A binder for this site on the VapC45 PIN-like domain-containing protein from Nostocaceae faced a mixed chemical problem. Nonpolar helical surface lay alongside a β-strand with backbone groups available for hydrogen bonding, and charged side chains were scattered among them. Covering such a surface means shedding water without leaving polar groups unpaired.

Target sequence: MTIAIHDEYFGKDAQDVEWLPEVGKRGWVVLTKDGKISNNRLERIAVARAQIKMFTFASQSLSGEEMAGILLQAIVPMKRFVSKHPAPFIAKIYRDGHLDMWKDAQMLLEELQEF

Starting sequence of the 66-residue minibinder: MKKKKTRLEVESIHPDGSEGYTVSFVLSEDLDDEEELAEARKILAKFFEESPDDILAIRLEEVEEQ

The two are predicted to dock like this:
């Protein structure tokens, strides 16, 4: 199960509320192709509520070939990152496959508390 | 002796939250088999190109190869 975004990636309403909790219960990881979605406050609130571990490509306008290569490079680092860091979080995947934490659990909790 | 593998499952999610297309691979645990990687790369590239969805669910699990 996965995250639902209605509004063409720009912070549409509460569909995430129903699907994200199920993703969180299953321990699945979410990947977004476009980092602009993670800049959306509603998206970050949904991630925090559902305790989601999310990754997003740091680069924009990646081809399918580029995304495939980056994801395959990042699989092993992602497995380690997921085991090391508690939910929720949003991390970036860079072209060389390395990962950086962008929003950790404390930051996301603070956003949720202010919502 | 059983060989450990990683199952990578990638599912696209339509903007309305309904489930879209899914691709699944069983790869060597450390992803060191060049032929497996080349095949996975081709399939995944097409999936990313053809899927309209920006949101993906990814499942990684250890499996045992027959």
């Amino acid at each position: 199960m996965t995250i639902a975004i209605h509004d063409e990636y720009f912070g549409k309403d509460a569909q995430d509320v129903e699907w994200l909790p199920e993703v969180g219960k299953r321990g699945w990881v979410v990947l977004t192709k476009d980092g602009k979605i993670s800049n959306n406050r509603l998206e970050r609130i949904a991630v925090a509520r559902a305790q989601i571990k999310m990754f997003t490509f740091a680069s924009q306008s990646l081809s399918g070939e580029e995304m495939a290569g980056i994801l395959l490079q990042a699989i092993v680092p992602m497995k380690r990152f997921v085991s090391k860091h508690p939910a929720p979080f949003i991390a970036k995947i860079y072209r060389d496959g390395h990962l950086d934490m962008w929003k950790d659990a404390q930051m996301l909790l603070e956003e949720l508390q202010e919502f | 002796m059983k060989k450990k593998k990683t199952r990578l499952e990638v599912e696209s999610i339509h903007p309305d939250g309904s489930e879209g297309y899914t691709v699944s691979f069983v790869l060597s645990e450390d992803l060191d088999d060049e032929e497996e990687l080349a095949e996975a790369r081709k399939i995944l590239a097409k999936f990313f190109e053809e899927s309209p969805d920006d949101i993906l669910a990814i499942r990684l699990e250890e499996v045992e190869e027959q």

All structures, and every verdict on whether binding rose, fell or held steady, came from computation rather than experiment. Each design introduced substitutions into the incumbent, the best binder up to that point.

## Design 1: I13V

I13, in the binder's first strand, only grazed target I3 and A4. Shortening it to valine left predicted binding essentially unchanged, and the starting sequence remained the incumbent. V13 packed against target W19, apparently an even exchange for the old contacts.

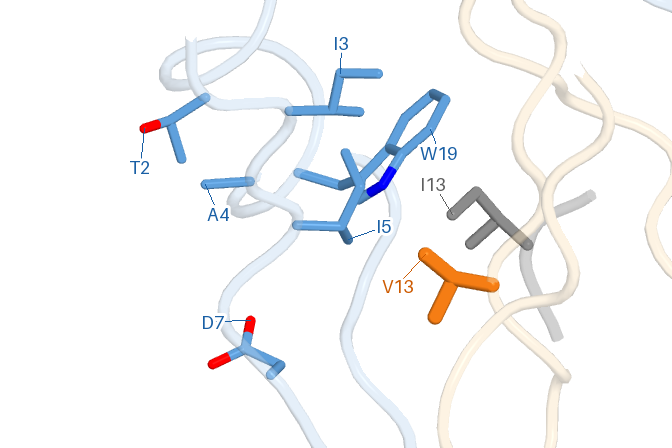
I13V near target I3, A4 and W19, with the old side chain gray, the new one orange and target residues blue. Throughout, dashed lines are the polar contacts of just the one model drawn; the discussion ignores those that don't recur across predictions.

## Design 2: R41S

On the binder's helix, R41 packed against target E65 and L72 and formed a salt bridge with E65. With serine, predicted binding was about the same, so the incumbent stayed. The pose shifted, and S41 made only glancing contact with target A68 and L72. The salt bridge seemed dispensable, perhaps because water competes well for exposed charges.

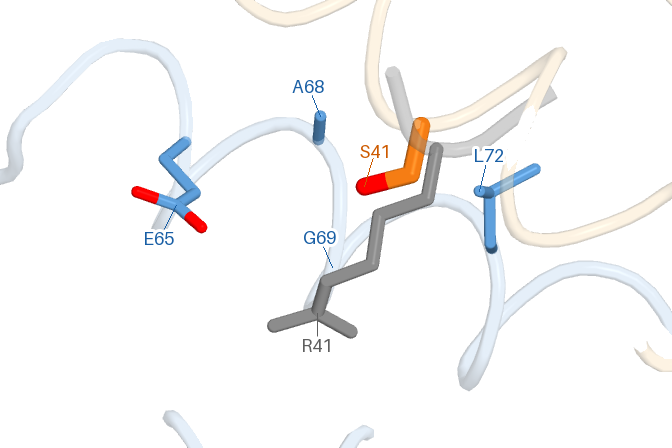
R41S with target E65, A68, G69 and L72.

## Design 3: D16N

Binder loop residue D16 had no consistent target contact. Its replacement by asparagine made no appreciable difference to predicted binding and was not kept. N16 also stayed clear of the target, which probably made the charge unimportant.

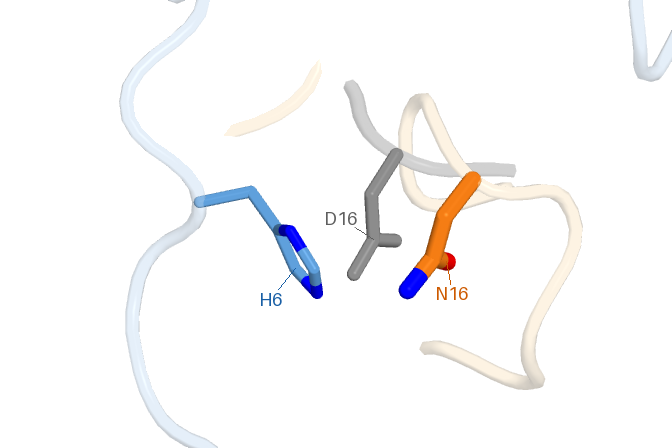
D16N near target H6, with the old binder overlaid on the new pose.

## Design 4: E19F/I55F

E19, in the binder's second strand, lacked a stable contact, while I55, in the third, packed against target I37. Predicted binding was stronger with the two phenylalanines, and this design became the incumbent. In a shifted pose, F19 met target W28, and F55 lay against target W19, T32 and M54. Binder D54 also gained a backbone hydrogen bond to target T32. The rings plausibly buried more nonpolar surface, although their separate contributions were unresolved.

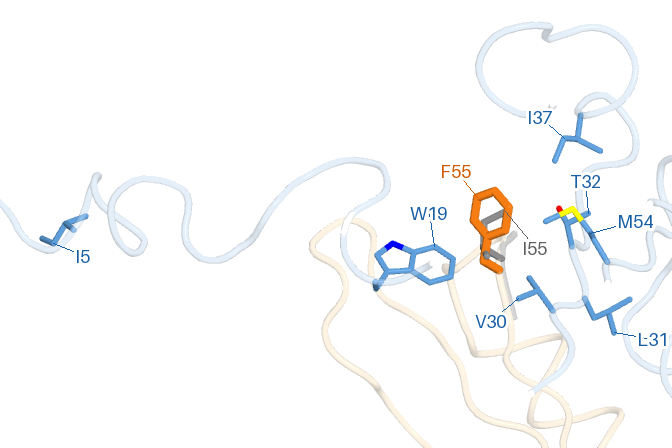
I55F among target residues including W19, T32, I37 and M54.

## Design 5: D53I

D53, in the binder loop before the third strand, made a backbone hydrogen bond to target K33. Isoleucine here gave weaker predicted binding and was discarded. The hydrogen bond survived, so the contacts offered no clear explanation. A β-branched, nonpolar residue may simply have suited this loop less well than aspartate.

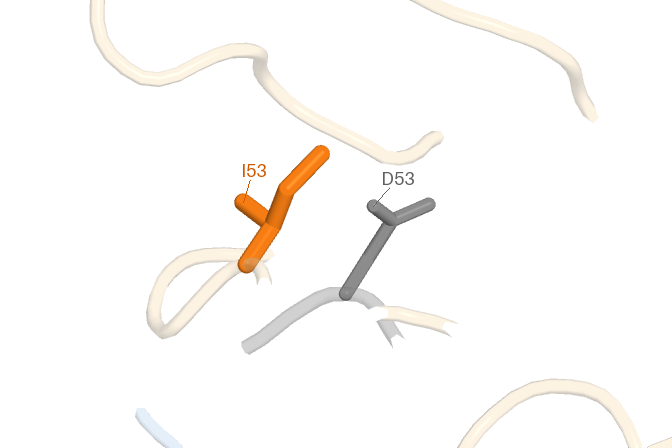
D53I, with no target residue close enough to be drawn.

## Design 6: G17I

G17, in the binder's second strand, lightly brushed target W19. Predicted binding weakened when it became isoleucine, and the incumbent stood. I17 merely skimmed target G11, the pose moved, and binder L44 lost its packing on target L71. Glycine may have allowed a backbone shape that isoleucine could not adopt.

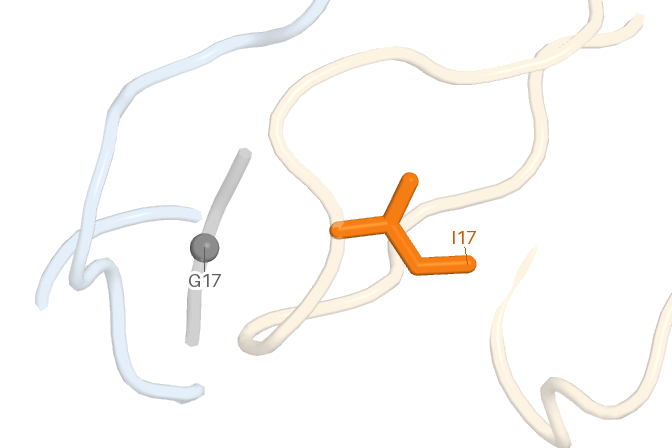
G17I, with the old binder overlaid on the new pose and no target residue within drawing range.

## Design 7: L56V

Binder L56 paired backbone to backbone with target L31 and packed against target L31 and K33. The valine design was comparable in predicted binding and was not adopted. V56 lost the packing but preserved the hydrogen bond, suggesting that the leucine's side-chain contacts had added little.

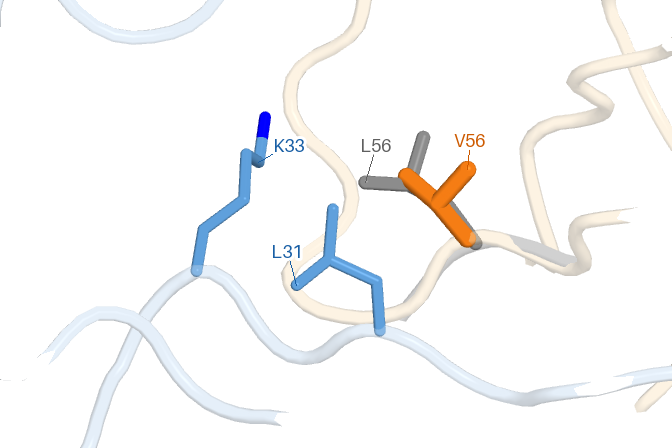
L56V beside target L31 and K33.

## Design 8: I13A/F19Y

In the incumbent, binder I13 rested on target W19 and binder F19 on target W28. Together, these substitutions weakened predicted binding, and neither was retained. A13 still reached target W19, but Y19 left target W28 and only grazed target D7, E8 and R26 as the pose shifted. The backbone hydrogen bond from binder D54 to target T32 also disappeared. Either the smaller side chain or the added hydroxyl could have been responsible.

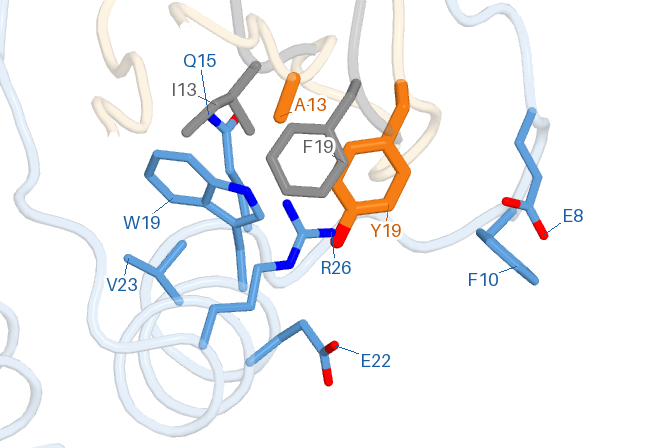
I13A/F19Y with target residues including W19, E22, V23 and R26.

## Design 9: P15N

Binder loop residue P15 made marginal contact with target Q15 and W19. Predicted binding held roughly level with asparagine, leaving the incumbent in place. N15 was similarly peripheral, brushing target K12, Q15 and D16, and the loop apparently did not need proline's rigidity.

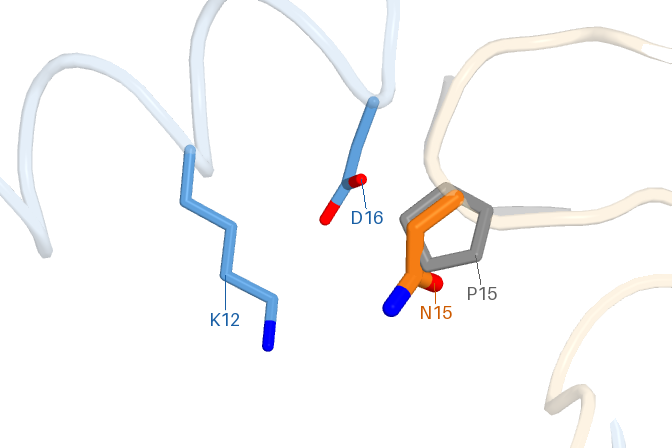
P15N near target K12 and D16.

## Design 10: E29K

E29, in a binder loop, formed a salt bridge with target K79. Reversing its charge had little effect on predicted binding, and the substitution was dropped. K29 made only slight contact with target V76 and K79. The ion pair had probably been worth little, and a flexible lysine could keep its charge away from its neighbor's.

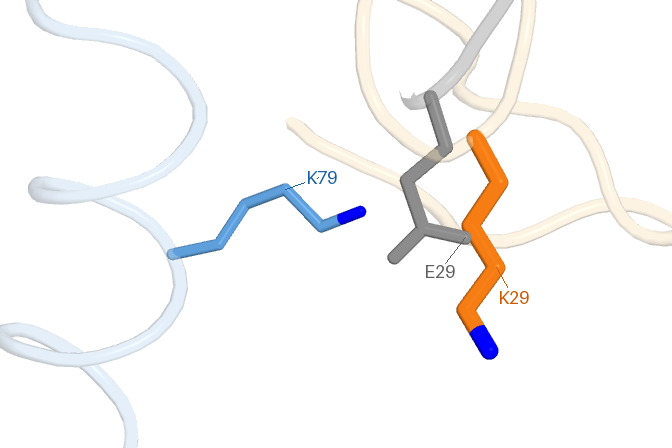
E29K beside target K79.

## Design 11: L44Q

From the binder's helix, L44 packed against target A68, L71 and L72. Glutamine made predicted binding much weaker and was rejected. Q44 still touched target A68 and L71 but lost L72, and the backbone hydrogen bonds from binder D53 and D54 to target T32 and K33 vanished. Burying an amide against this nonpolar patch likely cost hydration without supplying a hydrogen-bond partner.

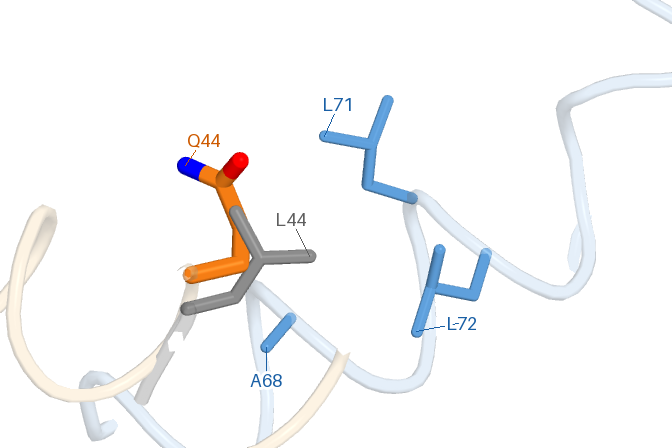
L44Q against target A68, L71 and L72.

## Design 12: L56F

Binder L56 still combined its backbone bond to target L31 with packing on target L31 and K33. Phenylalanine strengthened predicted binding, establishing a new incumbent. Like valine earlier, F56 kept only the backbone bond, so its own contacts did not explain the gain. Elsewhere, binder F19 gained packing on target E22, binder L60 on target I75, and binder E11 formed a salt bridge with target R26. The ring may have helped indirectly by reseating the sheet, though that salt bridge had also appeared in designs with weaker predicted binding.

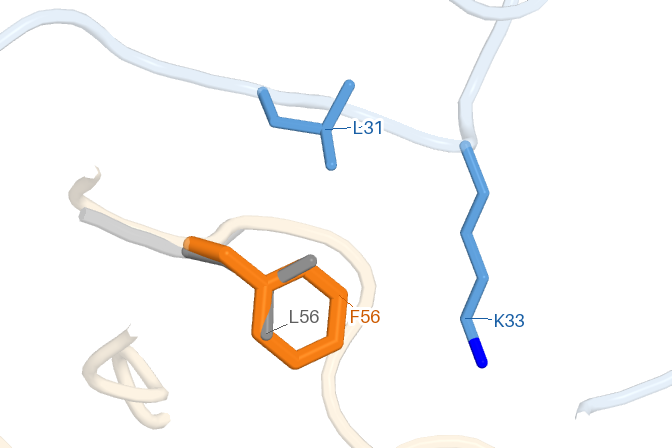
L56F beside target L31 and K33.

## Design 13: F48R

F48, on the binder's helix, contacted target L31, G64, M67, A68 and L71. Predicted binding was far weaker with arginine, and the incumbent was retained. R48 kept only target G64 and M67 and brought its positive charge close to target K33. Lost hydrophobic packing and electrostatic repulsion probably compounded each other.

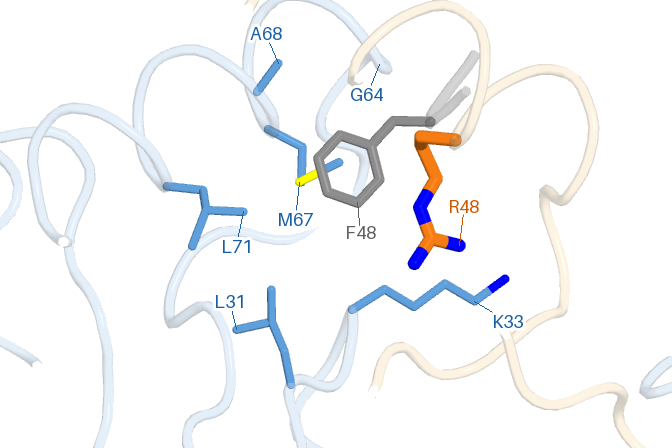
F48R among target L31, K33, G64, M67, A68 and L71.

## Design 14: E9W

E9, in the binder's first strand, lay at the fringe of target W28. The tryptophan design showed weaker predicted binding and was set aside. W9 found no lasting contact, while binder T6 lost its packing on target K79 and binder E11 its salt bridge with target R26. The bulky ring may have disturbed the strand while burying nothing in return.

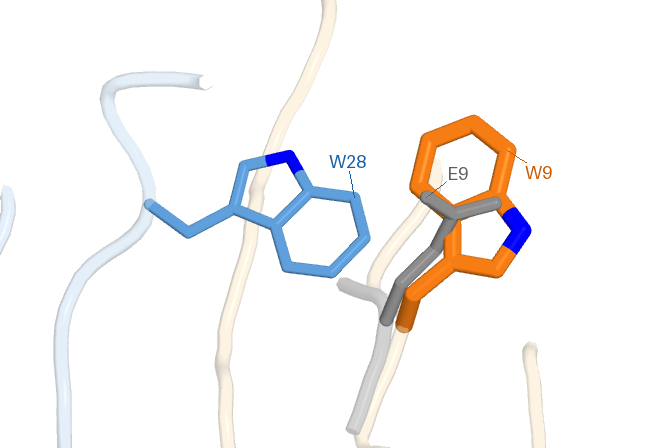
E9W near target W28.

## Design 15: R41Y

Binder R41 retained its salt bridge with target E65 and its packing on target L72. Stronger predicted binding followed its replacement by tyrosine, and this design took over as the incumbent. Y41 lay against target E65, A68 and G69. Small alanine and glycine residues leave a shallow patch on a helix, which this ring plausibly covered better than arginine or serine had.

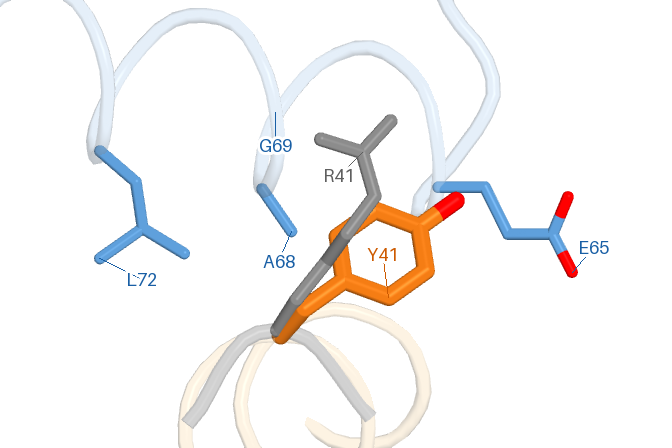
R41Y with target E65, A68, G69 and L72.

## Design 16: E49L

E49, on the binder's helix, hydrogen-bonded to the backbone of target G64. Leucine neither strengthened nor weakened predicted binding noticeably, and it was not carried forward. L49 packed on the same glycine, so nonpolar contact appeared to compensate for the hydrogen bond.

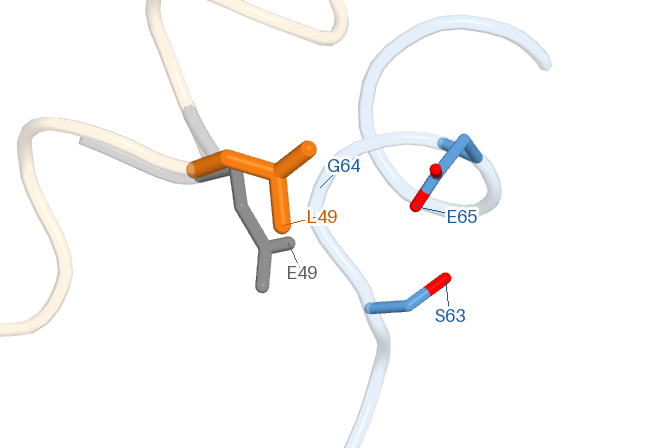
E49L near target S63, G64 and E65.

## Design 17: L8D

L8, in the binder's first strand, packed against target I75. With aspartate, predicted binding became markedly weaker, and the incumbent stayed. D8 had no persistent contact, and the pose changed. Binder Y21 gained a backbone bond with target D7, but binder T6 lost target K79 and binder E11 lost target R26. A carboxylate was presumably too costly to bury against isoleucine.

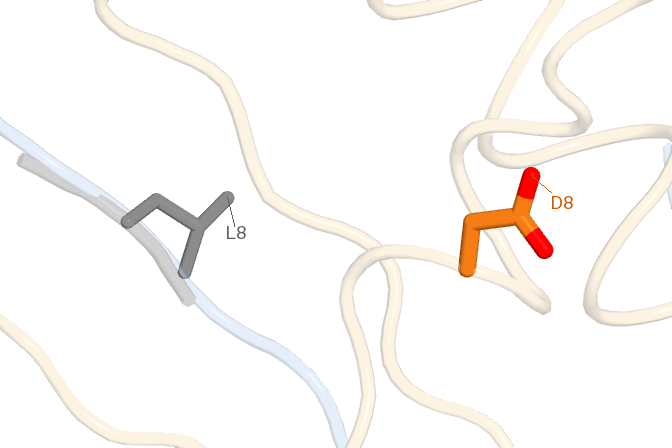
L8D, with the old binder overlaid on the new pose and no target residue near enough to show.

## Design 18: L27K/Y41W

L27, in the binder's second strand, grazed target L72 and I75, while binder Y41 covered target E65, A68 and G69. The pair gave much weaker predicted binding and was not kept. K27 made no steady contact, whereas W41 packed on target E65, A68 and L72 and hydrogen-bonded to the E65 backbone. Lysine might have disrupted nonpolar packing within the binder, or tryptophan might have been too large; the two effects could not be separated.

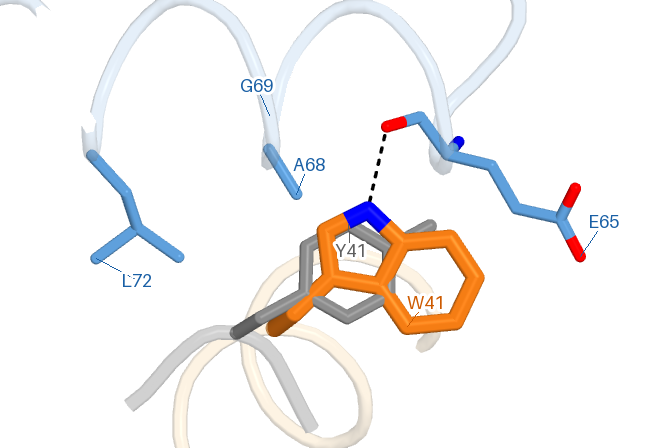
Y41W with target E65, A68, G69 and L72.

## Design 19: I58A

In the binder's third strand, I58 paired with the backbone of target V29 and packed on target V29 and L31. Truncation to alanine left predicted binding much as it was, and the incumbent remained. A58 preserved the backbone bond and still touched target L31, while binder L8 gained contact with target L71. Strand pairing and nearby repacking may have offset the lost bulk.

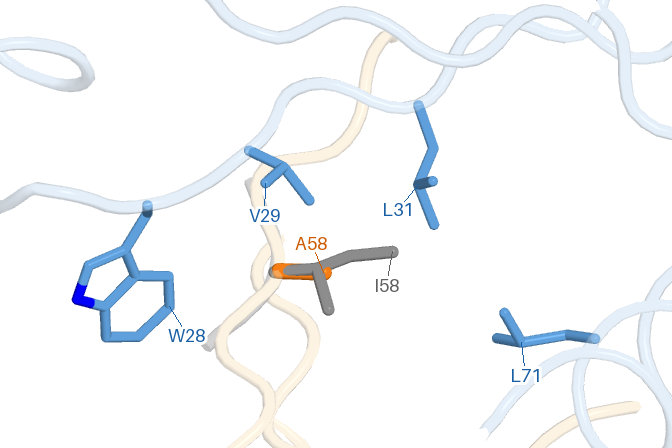
I58A among target W28, V29, L31 and L71.

## The resulting complex

The best binder was design 15, carrying E19F/R41Y/I55F/L56F. Its predicted binding was much stronger than that of the starting sequence, and its interface was modelled with confidence.

Final sequence: MKKKKTRLEVESIHPDGSFGYTVSFVLSEDLDDEEELAEAYKILAKFFEESPDDFFAIRLEEVEEQ

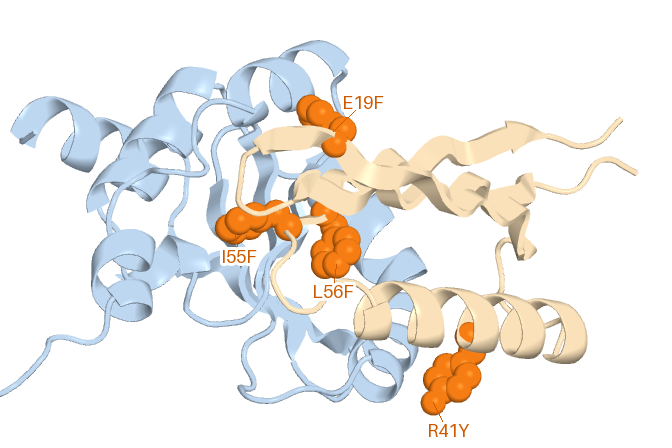
The whole final complex, with the target pale blue, the binder pale orange and side chains differing from the start as orange spheres.

## What the target favored

Above all, the predictions favored hydrophobic side chains at binder positions 8, 44 and 48, covering target L31 and the helical face formed by M67, A68, L71, L72 and I75. Alongside them, binder residues 56 and 58 paired through their backbones with target L31 and V29. Both tolerated smaller side chains, although phenylalanine was preferred at 56.

Aromatic rings were favored where they extended this interface: tyrosine at binder position 41 over target A68 and G69, and the jointly introduced phenylalanines at 19 and 55, which finally lay around target W19. The salt bridges from binder positions 29 and 41 appeared expendable.

The predictions argued most strongly against polar or charged residues at the three hydrophobic anchors, including a positive charge at 48 near target K33, and against the L27K/Y41W combination. They also disfavored I13A/F19Y and added nonpolar bulk at binder positions 9, 17 and 53, where the new side chains found little or no target surface to cover.